Designing an antibody Fv against a DtxR-type helix-turn-helix protein

A glutamine on a β-strand is the most distinctive residue of this site on the HTH dtxR-type domain-containing protein from an Anaerolineae bacterium. Its amide can both donate and accept hydrogen bonds, and it sits among hydrophobic and acidic side chains.

Target sequence: MLSLTENQLNTLKTIHEIQQEAEIDVVEDTQLAERIGIPTNAIQGTLEALAEGGYVQLEKVDALSGTRYMVSLTEIGQTAL

Starting Fv: VH: EVQLQQSGPELEKPGASVKISCKASGYTFTKSYMNWVKQSNGKSLEWIGNIHPEYGITSYNQKFKGRATLTVDKSSSTAYMQLKSLTSEDSAVYYCARTLRGQSALDYWGQGTTLTVSS VL: DIQMTQSPASLSASVGETVTITCRASKNIFGQLAWYQQKQGKSPQLLVYNAKKLAEGVPSRFSGSGSGTQFSLKINSLQPEDFGSYYCQHSNIFTMTFGGGTKLEIK

The predicted pose of the binder on its target:
Amino acid sequence: MLSLTENQLNTLKTIHEIQQEAEIDVVEDTQLAERIGIPTNAIQGTLEALAEGGYVQLEKVDALSGTRYMVSLTEIGQTAL
Amino acid sequence: EVQLQQSGPELEKPGASVKISCKASGYTFTKSYMNWVKQSNGKSLEWIGNIHPEYGITSYNQKFKGRATLTVDKSSSTAYMQLKSLTSEDSAVYYCARTLRGQSALDYWGQGTTLTVSS
Amino acid sequence: DIQMTQSPASLSASVGETVTITCRASKNIFGQLAWYQQKQGKSPQLLVYNAKKLAEGVPSRFSGSGSGTQFSLKINSLQPEDFGSYYCQHSNIFTMTFGGGTKLEIK
Repeated sequence: MLSLTENQLNTLKTIHEIQQEAEIDVVEDTQLAERIGIPTNAIQGTLEALAEGGYVQLEKVDALSGTRYMVSLTEIGQTAL
Repeated sequence: EVQLQQSGPELEKPGASVKISCKASGYTFTKSYMNWVKQSNGKSLEWIGNIHPEYGITSYNQKFKGRATLTVDKSSSTAYMQLKSLTSEDSAVYYCARTLRGQSALDYWGQGTTLTVSS
Repeated sequence: DIQMTQSPASLSASVGETVTITCRASKNIFGQLAWYQQKQGKSPQLLVYNAKKLAEGVPSRFSGSGSGTQFSLKINSLQPEDFGSYYCQHSNIFTMTFGGGTKLEIK
């Protein structure tokens, strides 16, 4: 069992912050990437790893602008914060 | 007290469309996802999809994509499910159900709306 | 999609007995599992969420357990009001899958 990296933990914290500020359960990867200050494609791999570990629920959506991820923090993800 | 009040029974013919409503009260309508669930033969439960009432974000069961449309009217705290191209297999009880905020479980359910599709 | 296999499909038991209903997910669901009770002619009601947490107002004779792919609902000392149907659900905000249900009947 691997512990969360600092990037993974920062990603979880950022999802939580957006959820609380906007009072929403689902965050788009573009919002997350903008908040962290990195390109959207740079966060997608981290989200996939977090989803594989059960820290987030993730849905891949194909849009005209390319692949998007919708993400929601799980209780396991909240507990890791 | 949280309540989800659904519209009454529907009788339709094959090929028609139906729109079922779900009026929410007792909580802030825009803060929780609204889900729709089909129950066939009083037994099988199938999730149809959900909608975030504030932002209109939807997710659909692939089985219902293209036939089901979920909408909301924020001013009346009412969610709607439209189902088109009806067949007899669509005869069922349809429930709206609220997502427990911060979770994914369905903590409050409407009373159900019976749809009968017959030729 | 995650498939939920629930067993048994039906179960007969007497008041005072203890019963267990099981639910298997086709892959690890990280405890994202809910249980619902549906009495004849009524809407489903939430019993358990996150595999083990009792919903508000649910009697302590109900308990959920399990992790990974294997989950159980246990009902201790059955009461007359406990007869009805029970459903497990993989609770995912983007897609939800229900088990086939278990009808619990009085013996």

All structures and binding effects here are computed estimates, and none has been tested experimentally. H: and L: mark the antibody's heavy and light chains, and residues without a prefix belong to the target. Numbering is sequential along each chain.

The glutamine is Q57, which the starting Fv meets with CDR-L1, CDR-L3 and CDR-H3. The heavy chain also covers the loop from E23 to V26, while the light chain reaches the helix carrying E75 and I76. Each candidate is built on, and compared with, the best design so far, called the working design.

1. L:F94Y sharply reduces predicted binding. In CDR-L3, L:F94 lies against V26 and the strand residues Q57, L58, E59, M70, V71 and S72. With tyrosine, the complex has no reliable modeled pose. The only addition is a hydroxyl, so the likely problem is a snug site with little room, or no partner, for a polar tip.

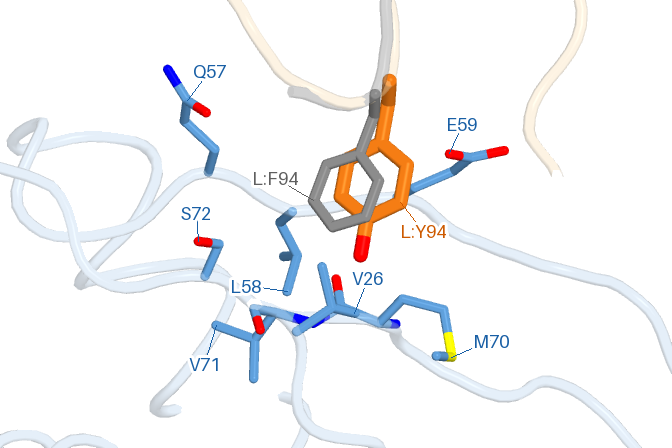
L:F94Y, laid onto the earlier design's pose, near target V26, Q57 and M70, with the old side chain gray, the new one orange and target residues blue. These views use one predicted model apiece and draw its polar contacts as dashes; a bond that most other predictions lack is treated as absent in the text.

2. H:Y33M + L:F30L + L:I93P scores far below the working design in predicted binding. Originally, H:Y33 in CDR-H1 rests on D25 and V26, and L:F30 in CDR-L1 covers G53, G54 and I76. L:I93 in CDR-L3 touches V26 and hydrogen-bonds to Q57 through its backbone. The variant cannot be placed with confidence. Proline could distort that backbone and leucine could cover the glycines less well, but neither effect is isolated.

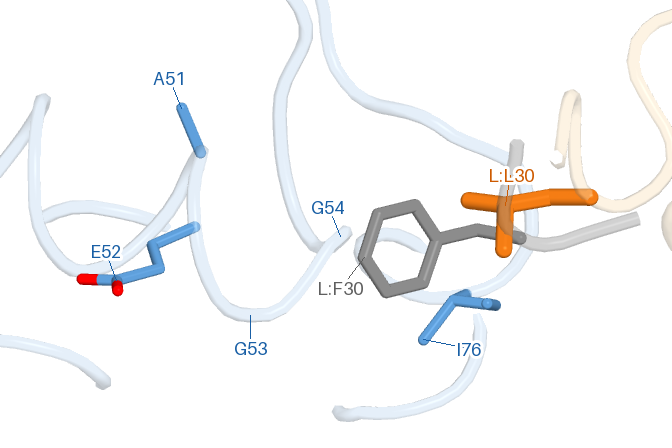
L:F30L beside target G53, G54 and I76.

3. With H:Y55S + H:G102A + L:I93A, predicted affinity is lower. Serine in CDR-H2 loses the tyrosine's hydrogen bond to the A22 backbone and its packing on I24. L:A93 keeps the backbone bond to Q57 but no longer reaches V26. H:A102 in CDR-H3 gains a backbone hydrogen bond to D25, which apparently does not make up for the lost contacts.

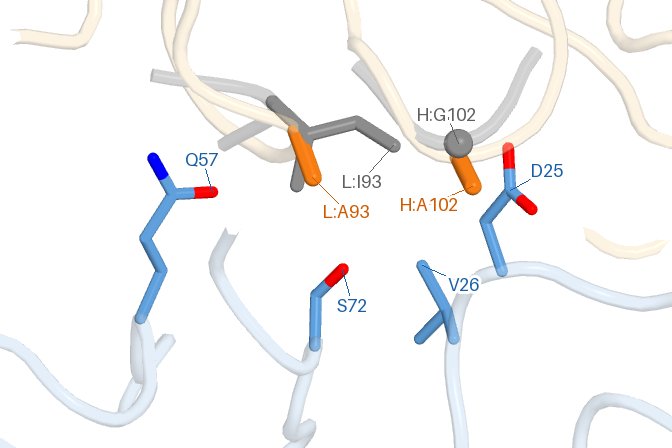
L:I93A and H:G102A with target D25, V26, Q57 and S72.

4. L:G31N improves predicted binding. The CDR-L1 glycine has no lasting contact with the target, whereas asparagine hydrogen-bonds to E75 and lies against I76. A short amide plausibly suits this spot because it can donate to the carboxylate while filling space beside the helix. Elsewhere, H:I57 shifts from M70 to I24. This candidate becomes the working design.

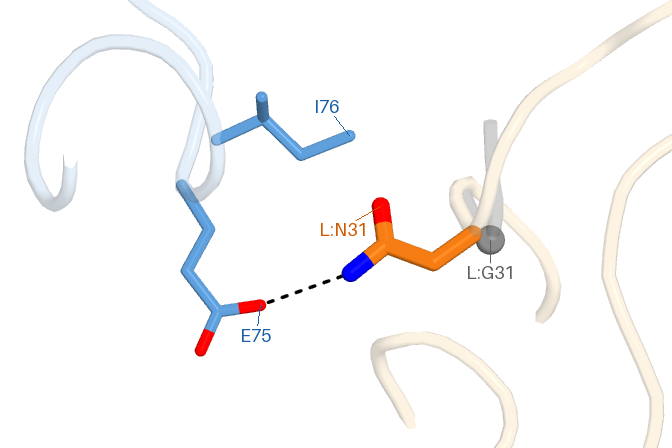
L:G31N next to target E75 and I76.

5. H:Y55W + L:F30M + L:I93T leaves predicted affinity much lower. The swaps alter the contacts with A22 and I24, the ring over G53 and G54, and the hydrophobic side chain on V26. No dependable pose emerges to show which matters most, although this is another large drop involving both L:F30 and L:I93.

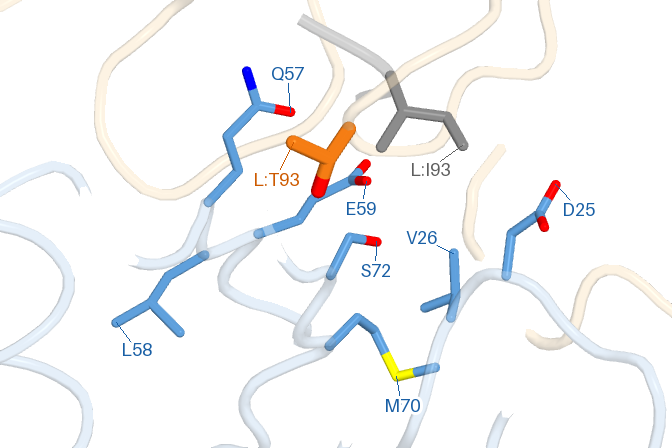
L:I93T among target V26, Q57 and S72.

6. For L:F94L, predicted binding is greatly reduced. Leucine is still hydrophobic, yet the Fv no longer settles into a credible pose. Together with the tyrosine result, this suggests that the surface around V26, L58 and M70 needs the size and flat shape of phenylalanine as well as its nonpolar character.

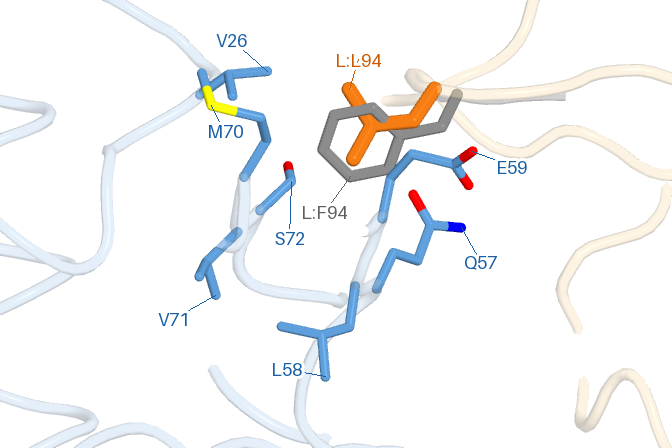
L:F94L with target V26, Q57, L58 and M70.

7. H:Y33A + H:Y55I + H:I57F scores far above the working design in predicted binding. H:A33 trades the tyrosine's packing on V26 for a backbone hydrogen bond to D25. H:I55 gives up A22 and I24 and only grazes V26 and M70, while H:F57 leaves I24 to lie on V61 and M70. Around them, H:K31 gains packing on E23, H:H52 on V26 and H:E54 on I24. L:Q32 loses its packing on Q57 but keeps its hydrogen bond.

Removing the bulky tyrosines may let the heavy chain sit closer to the target loop while the new ring covers a hydrophobic patch. The swaps share the credit, and all three enter the working design.

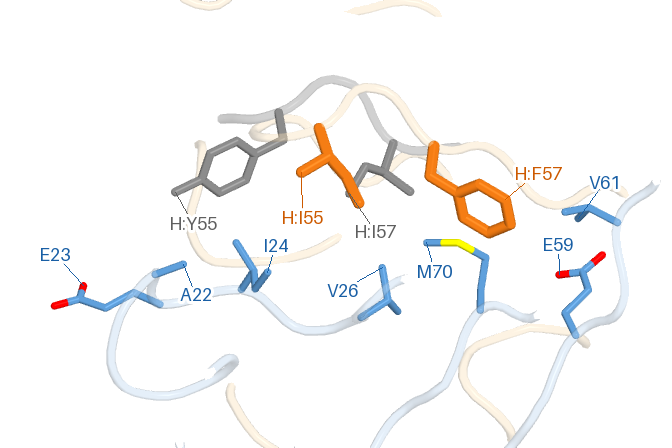
H:I57F and H:Y55I with target I24, V26, V61 and M70.

8. H:S32H + H:H52F + L:K53R leaves predicted binding essentially unchanged. H:H32 loses the serine's faint touch on D25, H:F52 lies on V26 as histidine does, and L:R53 in CDR-L2 drops the salt bridge to E75. H:R101 and H:G102 gain bonds to D25 and H:F57 reaches E59, while the H:S59 bond to E59 and the L:I93 contact with V26 disappear. Gains and losses may cancel, and the working design stays.

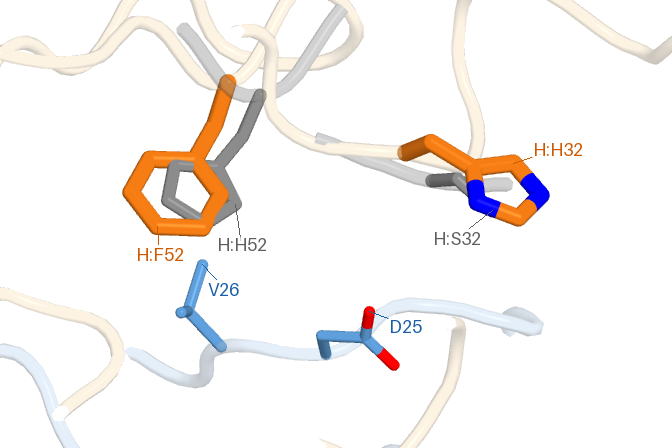
H:H52F and H:S32H near target D25 and V26.

9. Predicted affinity is about the same with H:G56D + L:K53R + L:A55E. Neither new acid makes a steady target contact, and neither do the residues they replace. Arginine keeps the salt bridge to E75 this time, and H:I55 settles onto V26. With so little altered at the interface, a neutral result makes sense.

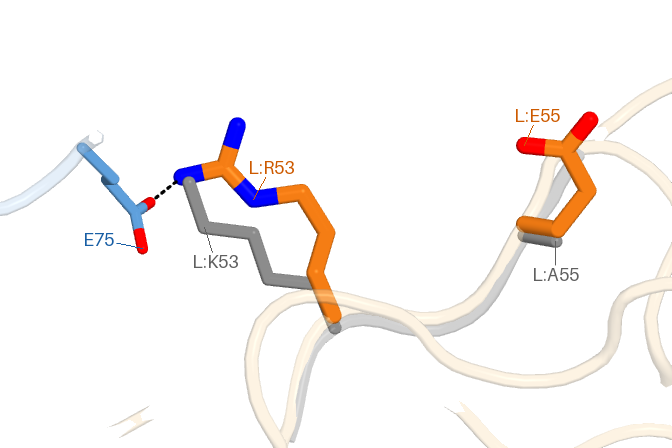
L:K53R and L:A55E with target E75.

10. L:N92T reduces predicted binding. Threonine still lies against Q57, but H:S104 and L:Q32 both lose their hydrogen bonds to that glutamine, and H:S59 loses its bond to E59. New packing on V26, E59 and S72 does not compensate. The β-branched side chain may disturb CDR-L3 enough to loosen the polar network around Q57.

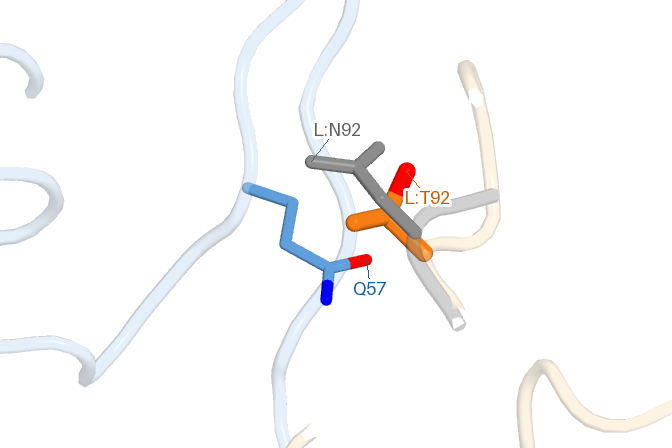
L:N92T beside target Q57.

11. L:K53R alone makes no real difference to predicted binding. Lysine and arginine both form the salt bridge with E75, so either positive side chain appears adequate. The working design keeps lysine.

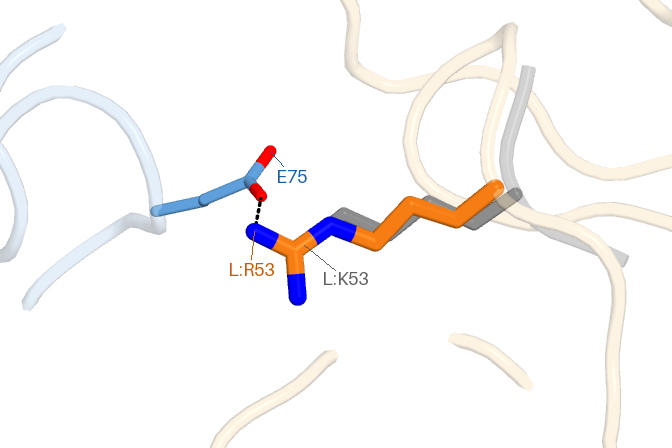
L:K53R and target E75.

12. With H:A33Y + L:Q32S + L:S91Q, predicted affinity is far lower. The restored tyrosine returns to V26 in place of the backbone bond to D25. The H:H52 contact with V26, the H:E54 contact with I24 and the H:S59 bond to E59 all go. L:S32 seems too short to hydrogen-bond to Q57, although L:Q91 retains its backbone bond there. H:G102 adds bonds to D25 and Q78 without rescuing the design. The pattern fits a need for a small residue at H:33, but the light-chain swaps could also be responsible.

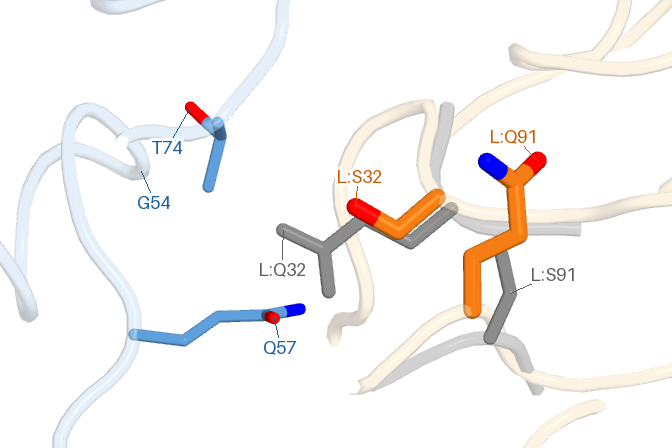
L:Q32S and L:S91Q near target G54, Q57 and T74.

13. H:G56D by itself scores level with the working design in predicted binding. This CDR-H2 position stays clear of the target as either glycine or aspartate. H:I55, H:R101 and H:G102 pick up contacts with V26, E23 and D25, respectively, but these bring no evident benefit, and the swap is not kept.

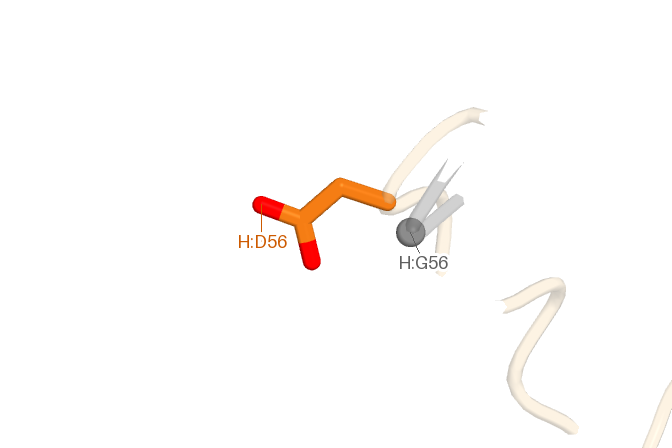
H:G56D, with no target residue close enough to be drawn.

14. H:F57V + L:F30H + L:N92S brings a large reduction in predicted binding. Valine keeps M70 but loses V61. Histidine stays over G53 and G54 and hydrogen-bonds to the E52 backbone, yet loses I76, while serine only brushes Q57. L:Q32 regains packing on Q57, and L:I93 moves from V26 to S72. Thinner hydrophobic coverage in both chains is a plausible cause, though the swaps cannot be separated.

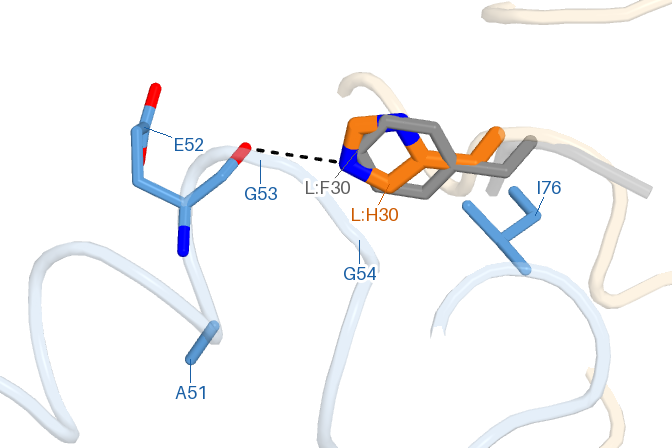
L:F30H with target E52, G53, G54 and I76.

15. After H:E54A, predicted binding is effectively unchanged. The CDR-H2 glutamate rests on I24, and alanine hardly reaches it. That contact probably contributes little, as might be expected for a charged side chain against a hydrophobic one. Glutamate stays in the working design.

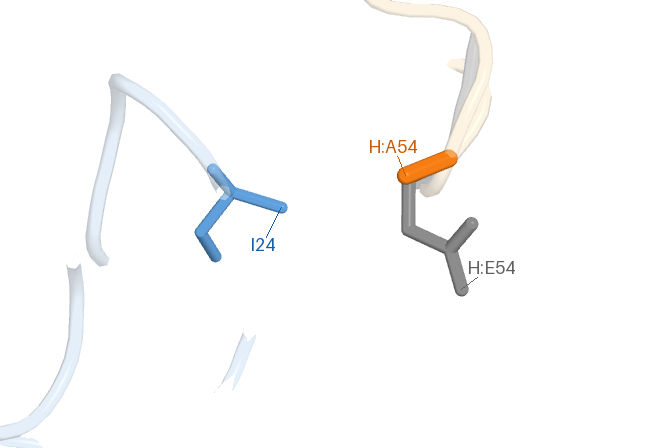
H:E54A beside target I24.

16. L:N50Y + L:N92Q + L:F94A gives much lower predicted affinity. These swaps change the CDR-L2 contact with E75, the packing on Q57 and the ring lying across the strands, and no trustworthy pose remains. Given the single swaps at L:F94, losing that ring could be enough, so little can be concluded about the other two.

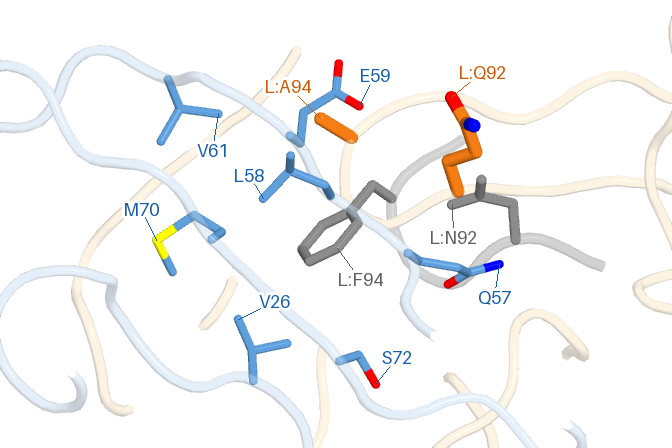
L:F94A and L:N92Q with target V26, Q57, L58 and M70.

The best design overall is candidate 7, which carries L:G31N + H:Y33A + H:Y55I + H:I57F. Its modeled interface is confident, and its predicted binding is far better than that of the starting Fv.

Final Fv: VH: EVQLQQSGPELEKPGASVKISCKASGYTFTKSAMNWVKQSNGKSLEWIGNIHPEIGFTSYNQKFKGRATLTVDKSSSTAYMQLKSLTSEDSAVYYCARTLRGQSALDYWGQGTTLTVSS VL: DIQMTQSPASLSASVGETVTITCRASKNIFNQLAWYQQKQGKSPQLLVYNAKKLAEGVPSRFSGSGSGTQFSLKINSLQPEDFGSYYCQHSNIFTMTFGGGTKLEIK

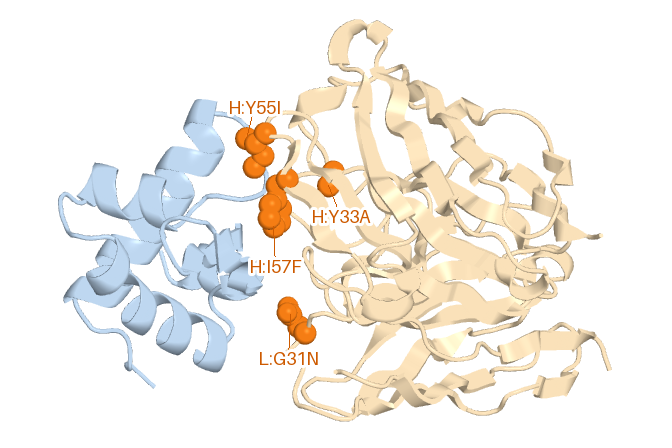
The whole final complex, with the target pale blue, the binder pale orange and side chains that differ from the start shown as orange spheres.

For this target, the predictions favor phenylalanine at L:94, spanning V26 and the strands, and a set of hydrogen bonds to Q57 from L:Q32, H:S104 and the backbones of L:S91 and L:I93. Asparagine is preferred to threonine at L:92. At E75 and I76, they favor an amide donor at L:31, with either lysine or arginine at L:53.

On the heavy chain, the preferred combination is a small residue at H:33, isoleucine at H:55 and an aromatic ring at H:57 over V61 and M70. L:F30 and L:I93 are worth keeping as hydrophobic contacts, although they change only alongside other swaps. H:54 and H:56 tolerate the replacements tried. The main things to avoid are adding a hydroxyl to L:F94, shrinking it, and loosening the bonds around Q57, even in exchange for new contacts elsewhere.